Tuning a minibinder against 6-pyruvoyltetrahydropterin synthase

The surface this binder covers is a patch of strands and loops on the enzyme 6-pyruvoyltetrahydropterin synthase, where histidines lie among acidic side chains and small residues. The binder is a helical protein of 71 residues.

Target sequence: MACAASLSTGNALQPLVRESVLRPAGSAVNATSAMFILEKRFPFEASHCLQHHDSKCSRLHGHSYVLVVEVSTEALVTSGPKKGMVMDFDEIAAVVRPLVEKFLDHQHLNETLETDAPTAEYIAYWAYRKLKPSIPCLSAVTVEETATARAIYRPKPLDSLHRIEHDHETSFDHAYGPVS

Starting binder: GLSREESRAYFRAANEAIDRRDIREYARLLDEVRRRAAEGAPSPYVRRFVAFLERMYRMARRRYGREARAQ

Computed backbone of the complex, before any changes:
């Protein structure tokens, strides 16, 4: 939303990026669907217990996770000290690090995420929901549970959501409201 | 005291012990972590880490303590 709004306010590089990407070798196509993408990684350690498949005592687990936050836009910042950036990595960290410290790192996720199934998929979804209000250009959240496995939550465009009316969830009004 | 990297190594070892249901090894690791943490004024990070391992220990004991004759 904010990135789209920046586009509409004549963020000069939005048009320039399209044209400079096509670099006018005179024969270049004027339109592109390319995106600039940033990722920032936030390691955390947590425990969880998965109950919904069976209730054996062996379901307690701990993992060293990585939360990966993906921000994307079609345009770069056009002026000022952040010129040429999608978003300042320090700004991403300032939003994400408090969430990780309060809810994820050194936490029992069943309790802090209020679920009996804090899977990597659910953690990614949960984090996306918490971060999106503060990071409008947030495009995905990934949780790496092992070196070889990750879960990605990448929501569909809003116009696709009209077809799925039962995608109803527990309301989280603010990313940090209920726990601050 | 413990560095963040040392803490991650202890956490990894503790997780391996839980995966094997080896409560005795977990307790040994926890005692070592406590000792290392006491080798100076523990930082807020180290205090949270110790408390986290202690909580995991209590949860693991409740779940596996009666099964474990093996360790």
């Amino acid at each position: 939303m904010a990135c789209a709004a920046s586009l509409s306010t004549g963020n000069a590089l939005q048009p320039l990026v399209r044209e400079s990407v096509l670099r006018p070798a005179g024969s270049a196509v004027n339109a592109t669907s390319a995106m600039f993408i940033l990722e920032k990684r936030f390691p955390f350690e947590a425990s969880h217990c998965l109950q919904h498949h069976d209730s054996k005592c062996s379901r307690l687990h701990g993992h060293s996770y990585v939360l990966v936050v993906e921000v994307s836009t079609e345009a770069l910042v056009t002026s000022g000290p952040k010129k040429g950036m999608v978003m300042d990595f320090d700004e991403i960290a300032a939003v994400v690090r408090p969430l990780v410290e309060k809810f994820l790192d050194h936490q029992h996720l069943n309790e802090t995420l209020e679920t009996d199934a804090p899977t990597a998929e659910y953690i990614a979804y949960w984090a996306y929901r918490k971060l999106k209000p503060s990071i409008p250009c947030l495009s995905a959240v990934t949780v790496e549970e092992t070196a070889t496995a990750r879960a990605i939550y990448r929501p569909k465009p809003l116009d696709s959501l009209h077809r799925i009316e039962h995608d109803h969830e527990t309301s989280f009004d603010h990313a940090y409201g209920p726990v601050s | 005291g413990l560095s963040r990297e040392e803490s991650r190594a202890y956490f990894r070892a503790a997780n391996e012990a839980i995966d094997r249901r080896d409560i005795r090894e977990y307790a040994r690791l926890l005692d070592e972590v406590r000792r290392r943490a006491a080798e100076g004024a523990p930082s807020p990070y180290v205090r949270r880490f110790v408390a986290f391992l202690e909580r995991m220990y209590r949860m693991a004991r409740r779940r596996y303590g009666r099964e474990a004759r093996a360790q």

At the outset, the binder's first helix rests F11 on the target's E45, G62 and H63, while its third helix sets F52 against the target's E45, A46, S47, H106 and Q107. Each mutant below carries one change and is compared with the parent, meaning the best design up to that point. All structures and outcomes come from computer prediction, and none has been measured in an experiment.

1. What does F49K, in the binder's third helix, do to binding? Predicted affinity is higher. The phenylalanine lies against the target's H106, and the lysine keeps that contact while adding a salt bridge to the target's E45. Meanwhile E45 loses its salt bridge with binder R8 and its contact with binder F52. Lysine probably suits this spot because its hydrocarbon stem can rest on the histidine while its charged tip reaches the acid. This mutant becomes the parent.

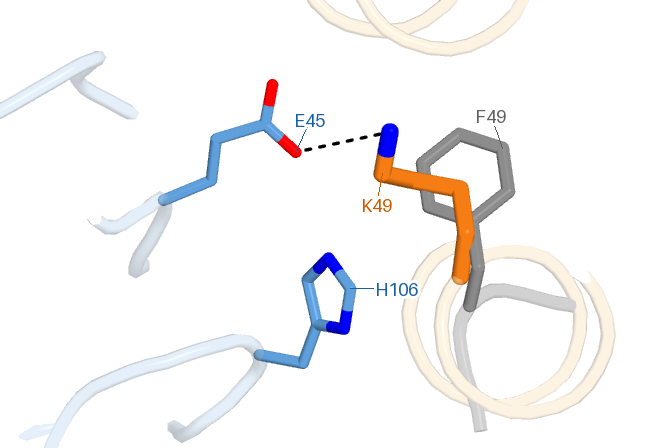
F49K is shown with target E45 and H106, with the old side chain gray, the new one orange and target residues blue. Dashes in these pictures mark polar contacts in a single prediction; the text goes by what most predictions agree on, which may be fewer bonds.

2. Can the first helix take an acid, as in F11E? The mutant is expected to be a much weaker binder, and it has no reliable modelled pose. In the parent, F11 covers the target's E45, G62 and H63. A glutamate would remove that broad nonpolar face and put a negative charge near E45, and either could account for the result. F11 stays.

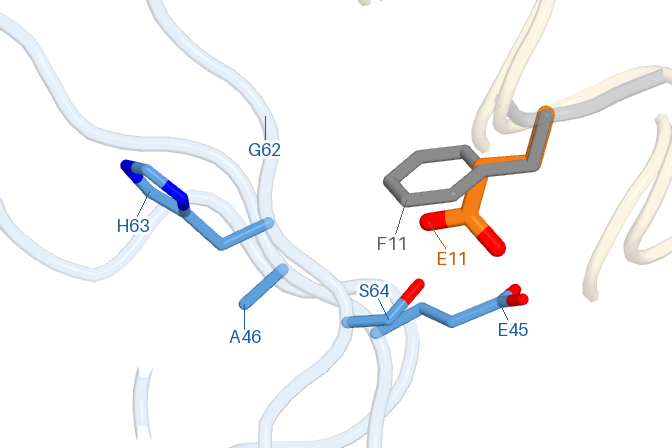
F11E, laid onto the parent's pose, is shown with target E45, A46, G62, H63 and S64.

3. How does K49T compare with the lysine it replaces? The predicted effect is negative. Threonine makes a hydrogen bond to the target's H106, but gives up both the packing on that ring and the salt bridge to the target's E45. Binder R8 now leans on E45, which apparently does not make up the difference. A long, positive side chain seems to fit here better than a short, neutral one, and K49 is kept.

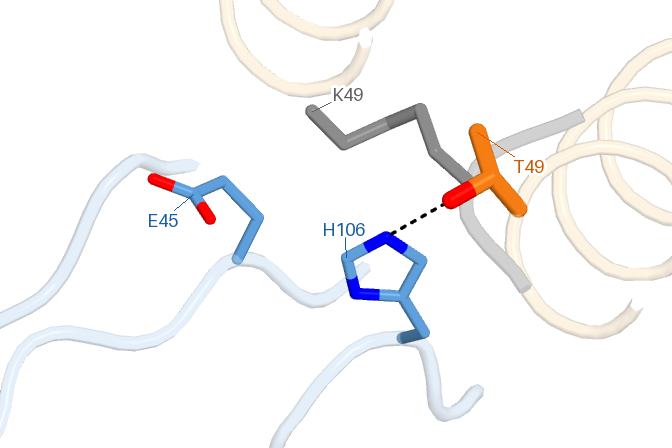
K49T is shown beside target E45 and H106.

4. What happens when F52Y adds a hydroxyl to a ring in the third helix? The change is predicted to weaken binding sharply. The parent's F52 nestles against the target's A46, S47, H106 and Q107, whereas the mutant cannot be placed with confidence. There are no trustworthy new contacts to inspect, but the site may lack either room or a hydrogen-bonding partner for the added group. The parent is unchanged.

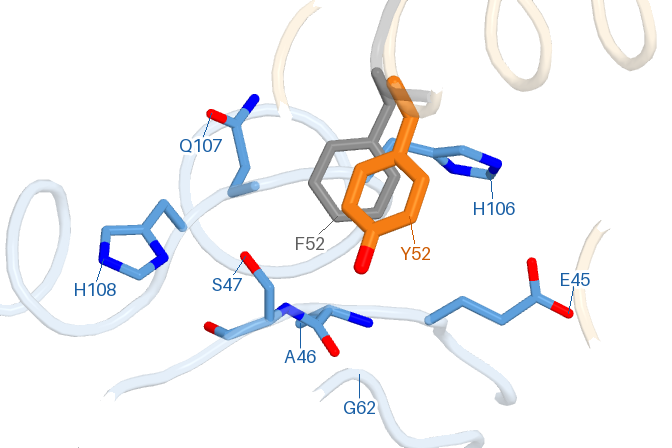
F52Y is shown with target E45, A46, S47, G62, H106, Q107 and H108.

5. Would the smaller ring of F52H serve in the same place? Predicted affinity is far lower, again without a dependable pose. Histidine is flat and aromatic like phenylalanine, but its nitrogens make it costly to shield from water. Taken with the tyrosine mutant, this suggests that a ring alone is not enough for the target surface around A46 and H106. F52 is retained.

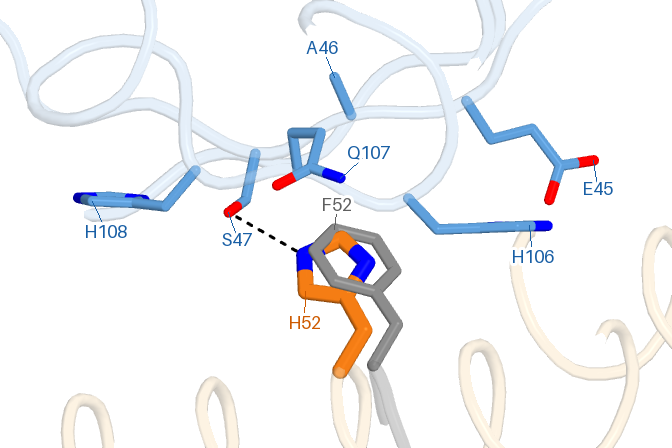
F52H is shown among target E45, A46, S47, H106, Q107 and H108.

6. What about histidine in the first helix, with F11H? The predicted effect is strongly negative. H11 still touches the target's E45 but no longer covers G62 or H63. Two nearby hydrogen bonds also disappear, from binder N15 to the target's G62 backbone and from binder D19 to the target's H61, although binder K49 gains one to target H106. The larger, nonpolar ring probably helps seat this whole stretch of helix, and it remains in the parent.

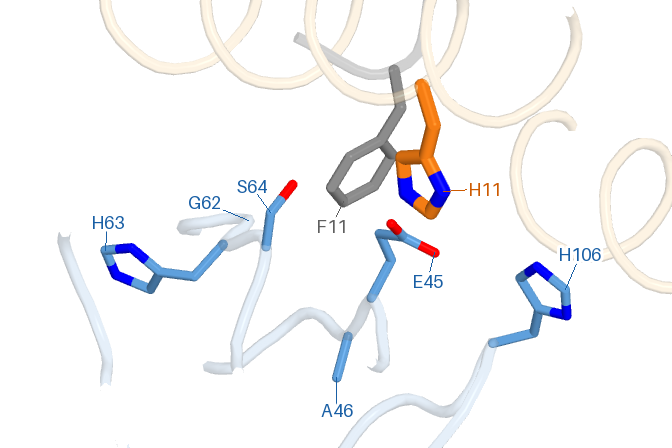
F11H is shown with target E45, A46, G62, H63, S64 and H106.

7. How does Y45N, near the start of the binder's third helix, fare? This mutant is expected to be a weaker binder. The tyrosine lies against the target's H106, while the asparagine makes no lasting contact with the target. The likely reason is reach, since a short amide cannot span the gap that a large ring fills. Binder Y45 stays.

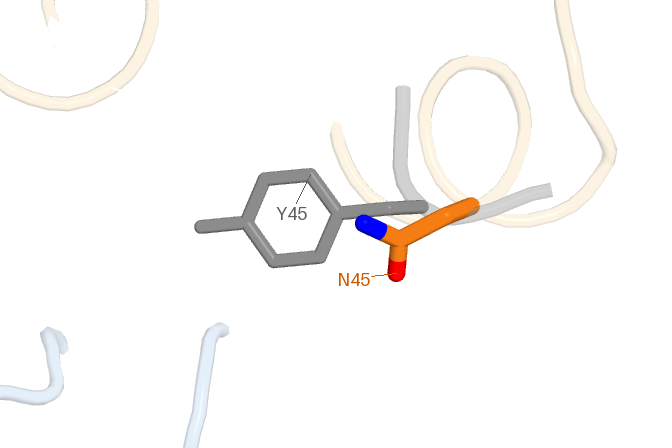
Y45N is shown with the old binder laid onto the new pose, and no target residue is near enough to be drawn.

8. Can a compact, branched side chain stand in for a ring, as in F52T? Predicted affinity falls steeply, and no convincing pose emerges. Threonine offers only a methyl and a hydroxyl where phenylalanine spans the target's A46, S47, H106 and Q107. It would presumably leave much of that surface uncovered, and it is not carried forward.

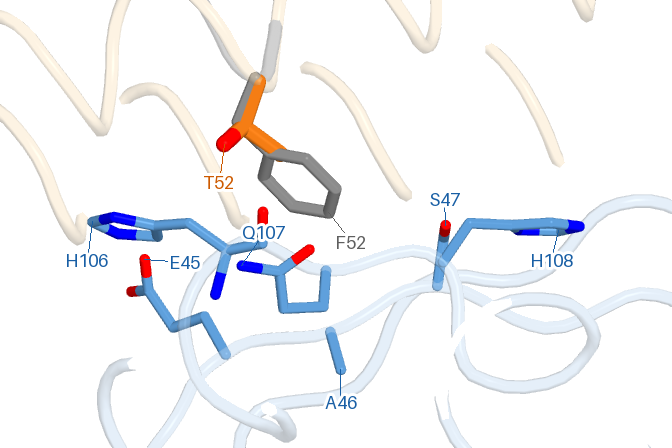
F52T, placed on the parent's pose, is shown with target E45, A46, S47, H106, Q107 and H108.

9. And what of F52L, which is nonpolar but has no ring? It is predicted to weaken binding, though less severely than the other replacements so far at this position. Leucine holds on to the target's A46 and H106 but loses S47 and Q107. Elsewhere, binder R55 comes to rest on target H108, and binder R63 gains a hydrogen bond to target S58. Nonpolar bulk seems to preserve the pose, while the full ring covers more of the site. The parent keeps F52.

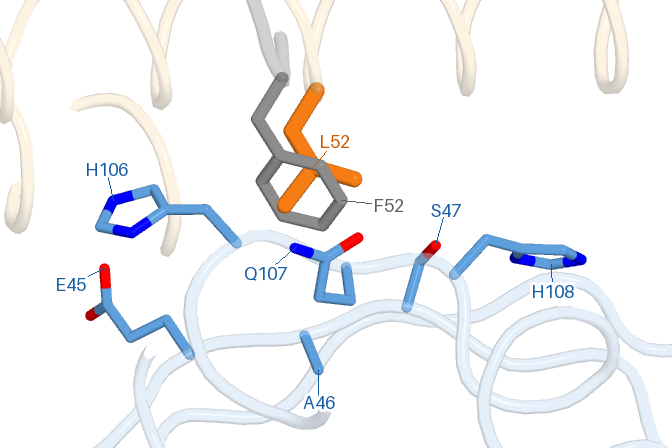
F52L is shown against target E45, A46, S47, H106, Q107 and H108.

10. What follows from R63I, toward the far end of the third helix? The mutant is expected to be a stronger binder. The arginine touches the target's C57 and S58 and donates a hydrogen bond to the C57 backbone. Isoleucine gives up that bond but packs on both residues. The contacts alone do not explain the gain, though a less flexible, nonpolar side chain may be cheaper to settle beside a cysteine. This mutant, with K49 and I63, is the new parent.

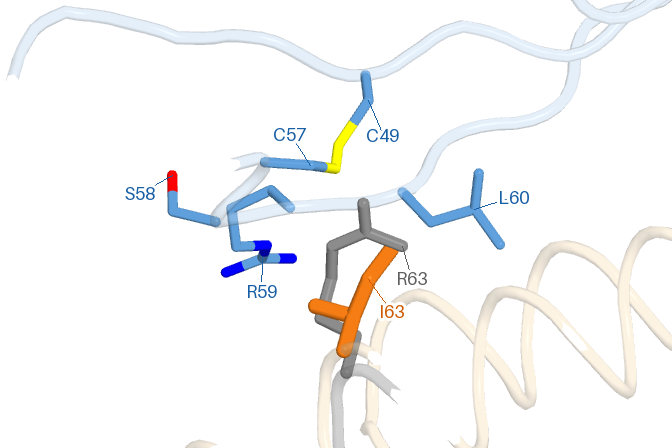
R63I is shown with target C49, C57, S58, R59 and L60.

11. Does P44R, at the start of the third helix, make a difference? Predicted affinity is about the same. The proline has no steady contact with the target, whereas the arginine forms a salt bridge with target E101, and binder R48 gains a hydrogen bond to that residue's backbone. Such bonds at the rim of an interface compete with water, which may be why they bring no clear benefit. P44 is kept.

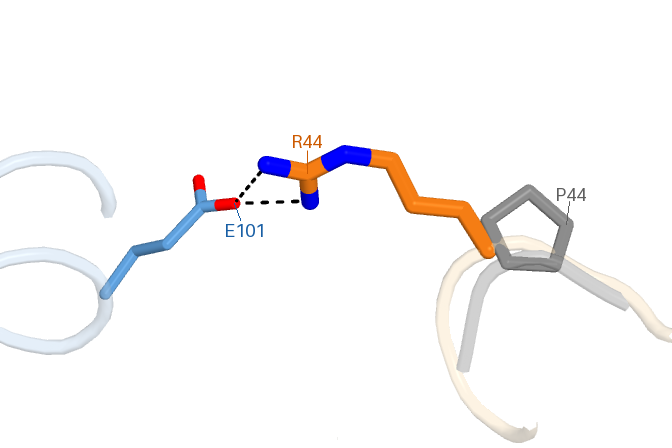
P44R is shown next to target E101.

12. How does the interface respond to an amide, with F52N? The change is predicted to weaken binding greatly, leaving the pose uncertain. Asparagine is small and polar, so it probably cannot reproduce the ring's packing on the target's A46, S47, H106 and Q107. That reading agrees with the threonine and histidine mutants, and the parent stands.

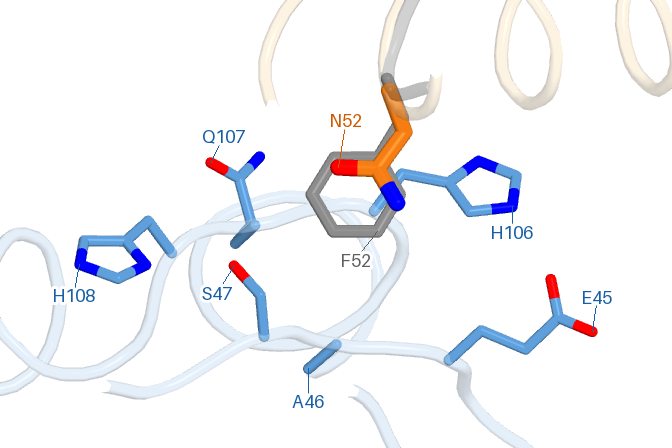
F52N, overlaid on the parent's pose, is shown with target E45, A46, S47, H106, Q107 and H108.

13. What comes of R55Y, about one turn along the helix from binder F52? Predicted affinity is much lower. The arginine's salt bridge to target E111 is gone. In its place, tyrosine packs on the target's S47, H106 and Q107 and makes hydrogen bonds to S47 and to the backbone of Q107 and H108.

Other contacts shift too. Binder R21 leaves the like-charged target R59 and bonds to the target's S58 backbone, binder K49 bonds to target S64, and binder F52 touches target E45. In the first helix, F11 loses its packing on target E45, and N15 its packing on target G62. The lost charge pair and a disturbed first helix may outweigh the many new contacts, though their effects cannot be separated. R55 stays.

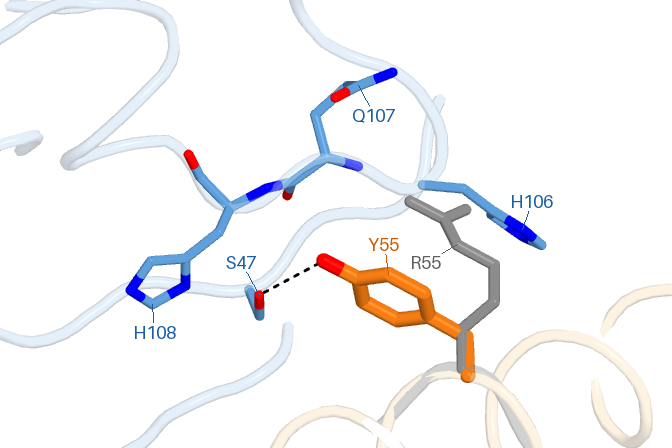
R55Y is shown with target S47, H106, Q107 and H108, with the old binder laid onto the new pose.

14. Is there a place for a negative charge, as in F52D? The predicted effect is heavily negative, and no pose can be trusted. Aspartate lacks the ring that covers the target's A46, S47, H106 and Q107, and it would sit near the acidic target E45. Neutral polar replacements also do very badly here, so the loss of nonpolar packing may be explanation enough. F52 remains.

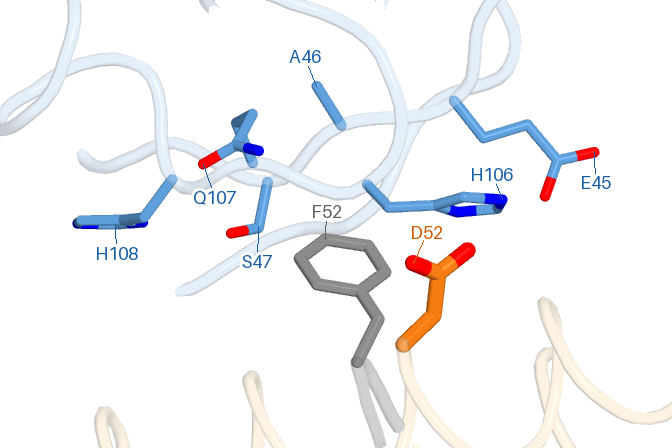
F52D is shown with target E45, A46, S47, H106, Q107 and H108.

15. Can a small nonpolar residue do the tyrosine's job, as in Y45V? Predicted affinity is lower. Valine only grazes the target's H106, and farther along the helix binder I63 loses contact with target S58. Both polar asparagine and nonpolar valine fall short here, which points to size or ring shape as the useful property. The parent keeps its tyrosine.

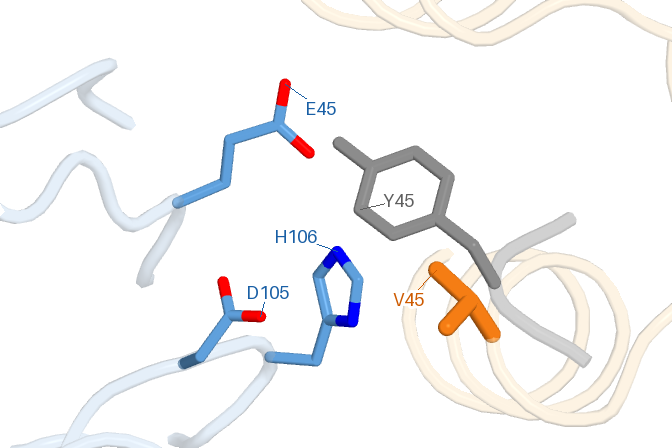
Y45V is shown near target E45, D105 and H106.

16. What does N15S do in the binder's first helix? It is predicted to strengthen binding. Asparagine and serine both pack on the target's G62 and form a hydrogen bond to its backbone, so the contacts do not reveal the reason. Glycine leaves its backbone open to close approach, and the shorter serine may make the same bond with a snugger fit. This change is carried forward.

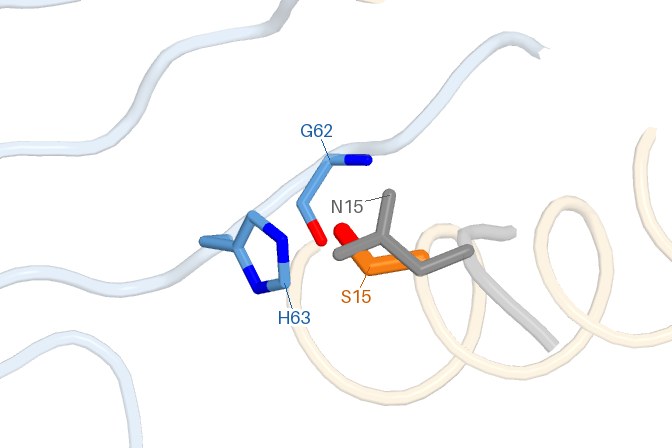
N15S is shown beside target G62 and H63.

The best design overall combines F49K, R63I and N15S. It is expected to be a much stronger binder than the starting design, and its interface is modelled with confidence.

Final binder: GLSREESRAYFRAASEAIDRRDIREYARLLDEVRRRAAEGAPSPYVRRKVAFLERMYRMARRIYGREARAQ

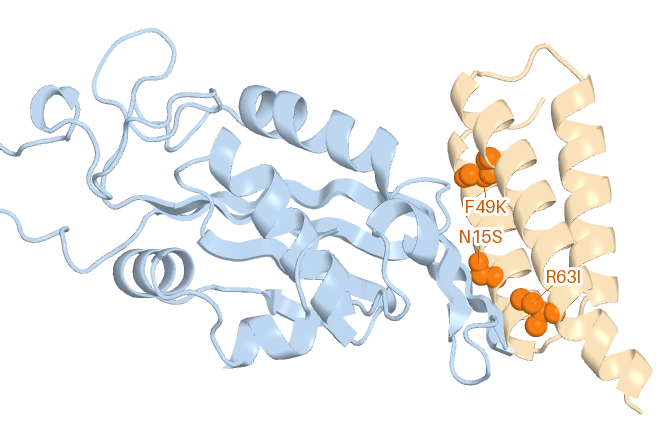
The whole final complex is shown with the target pale blue, the binder pale orange and the side chains that differ from the start as orange spheres.

For this target, the predictions favor two phenylalanine anchors. Binder F11 covers the target's E45, G62 and H63, and binder F52 covers its A46, S47, H106 and Q107. Every polar or charged replacement tried at either position carries a large predicted penalty, and even leucine at 52 falls short.

Around these anchors, the predictions favor long, positive side chains that reach the target's acids, with binder K49 paired to E45 and binder R55 to E111. They also favor a large ring at binder position 45 against target H106, isoleucine at 63 against target C57 and S58, and a small hydrogen-bonding serine at 15 against target G62. Binder I18, D19, M56, M59 and Y64 also make contacts but were never varied.

The changes to avoid are shortening the side chains at binder positions 45 and 49 and trading the charge at 55 for tyrosine. Extra contacts alone are a poor guide, since a new salt bridge at the rim leaves predicted affinity about where it was.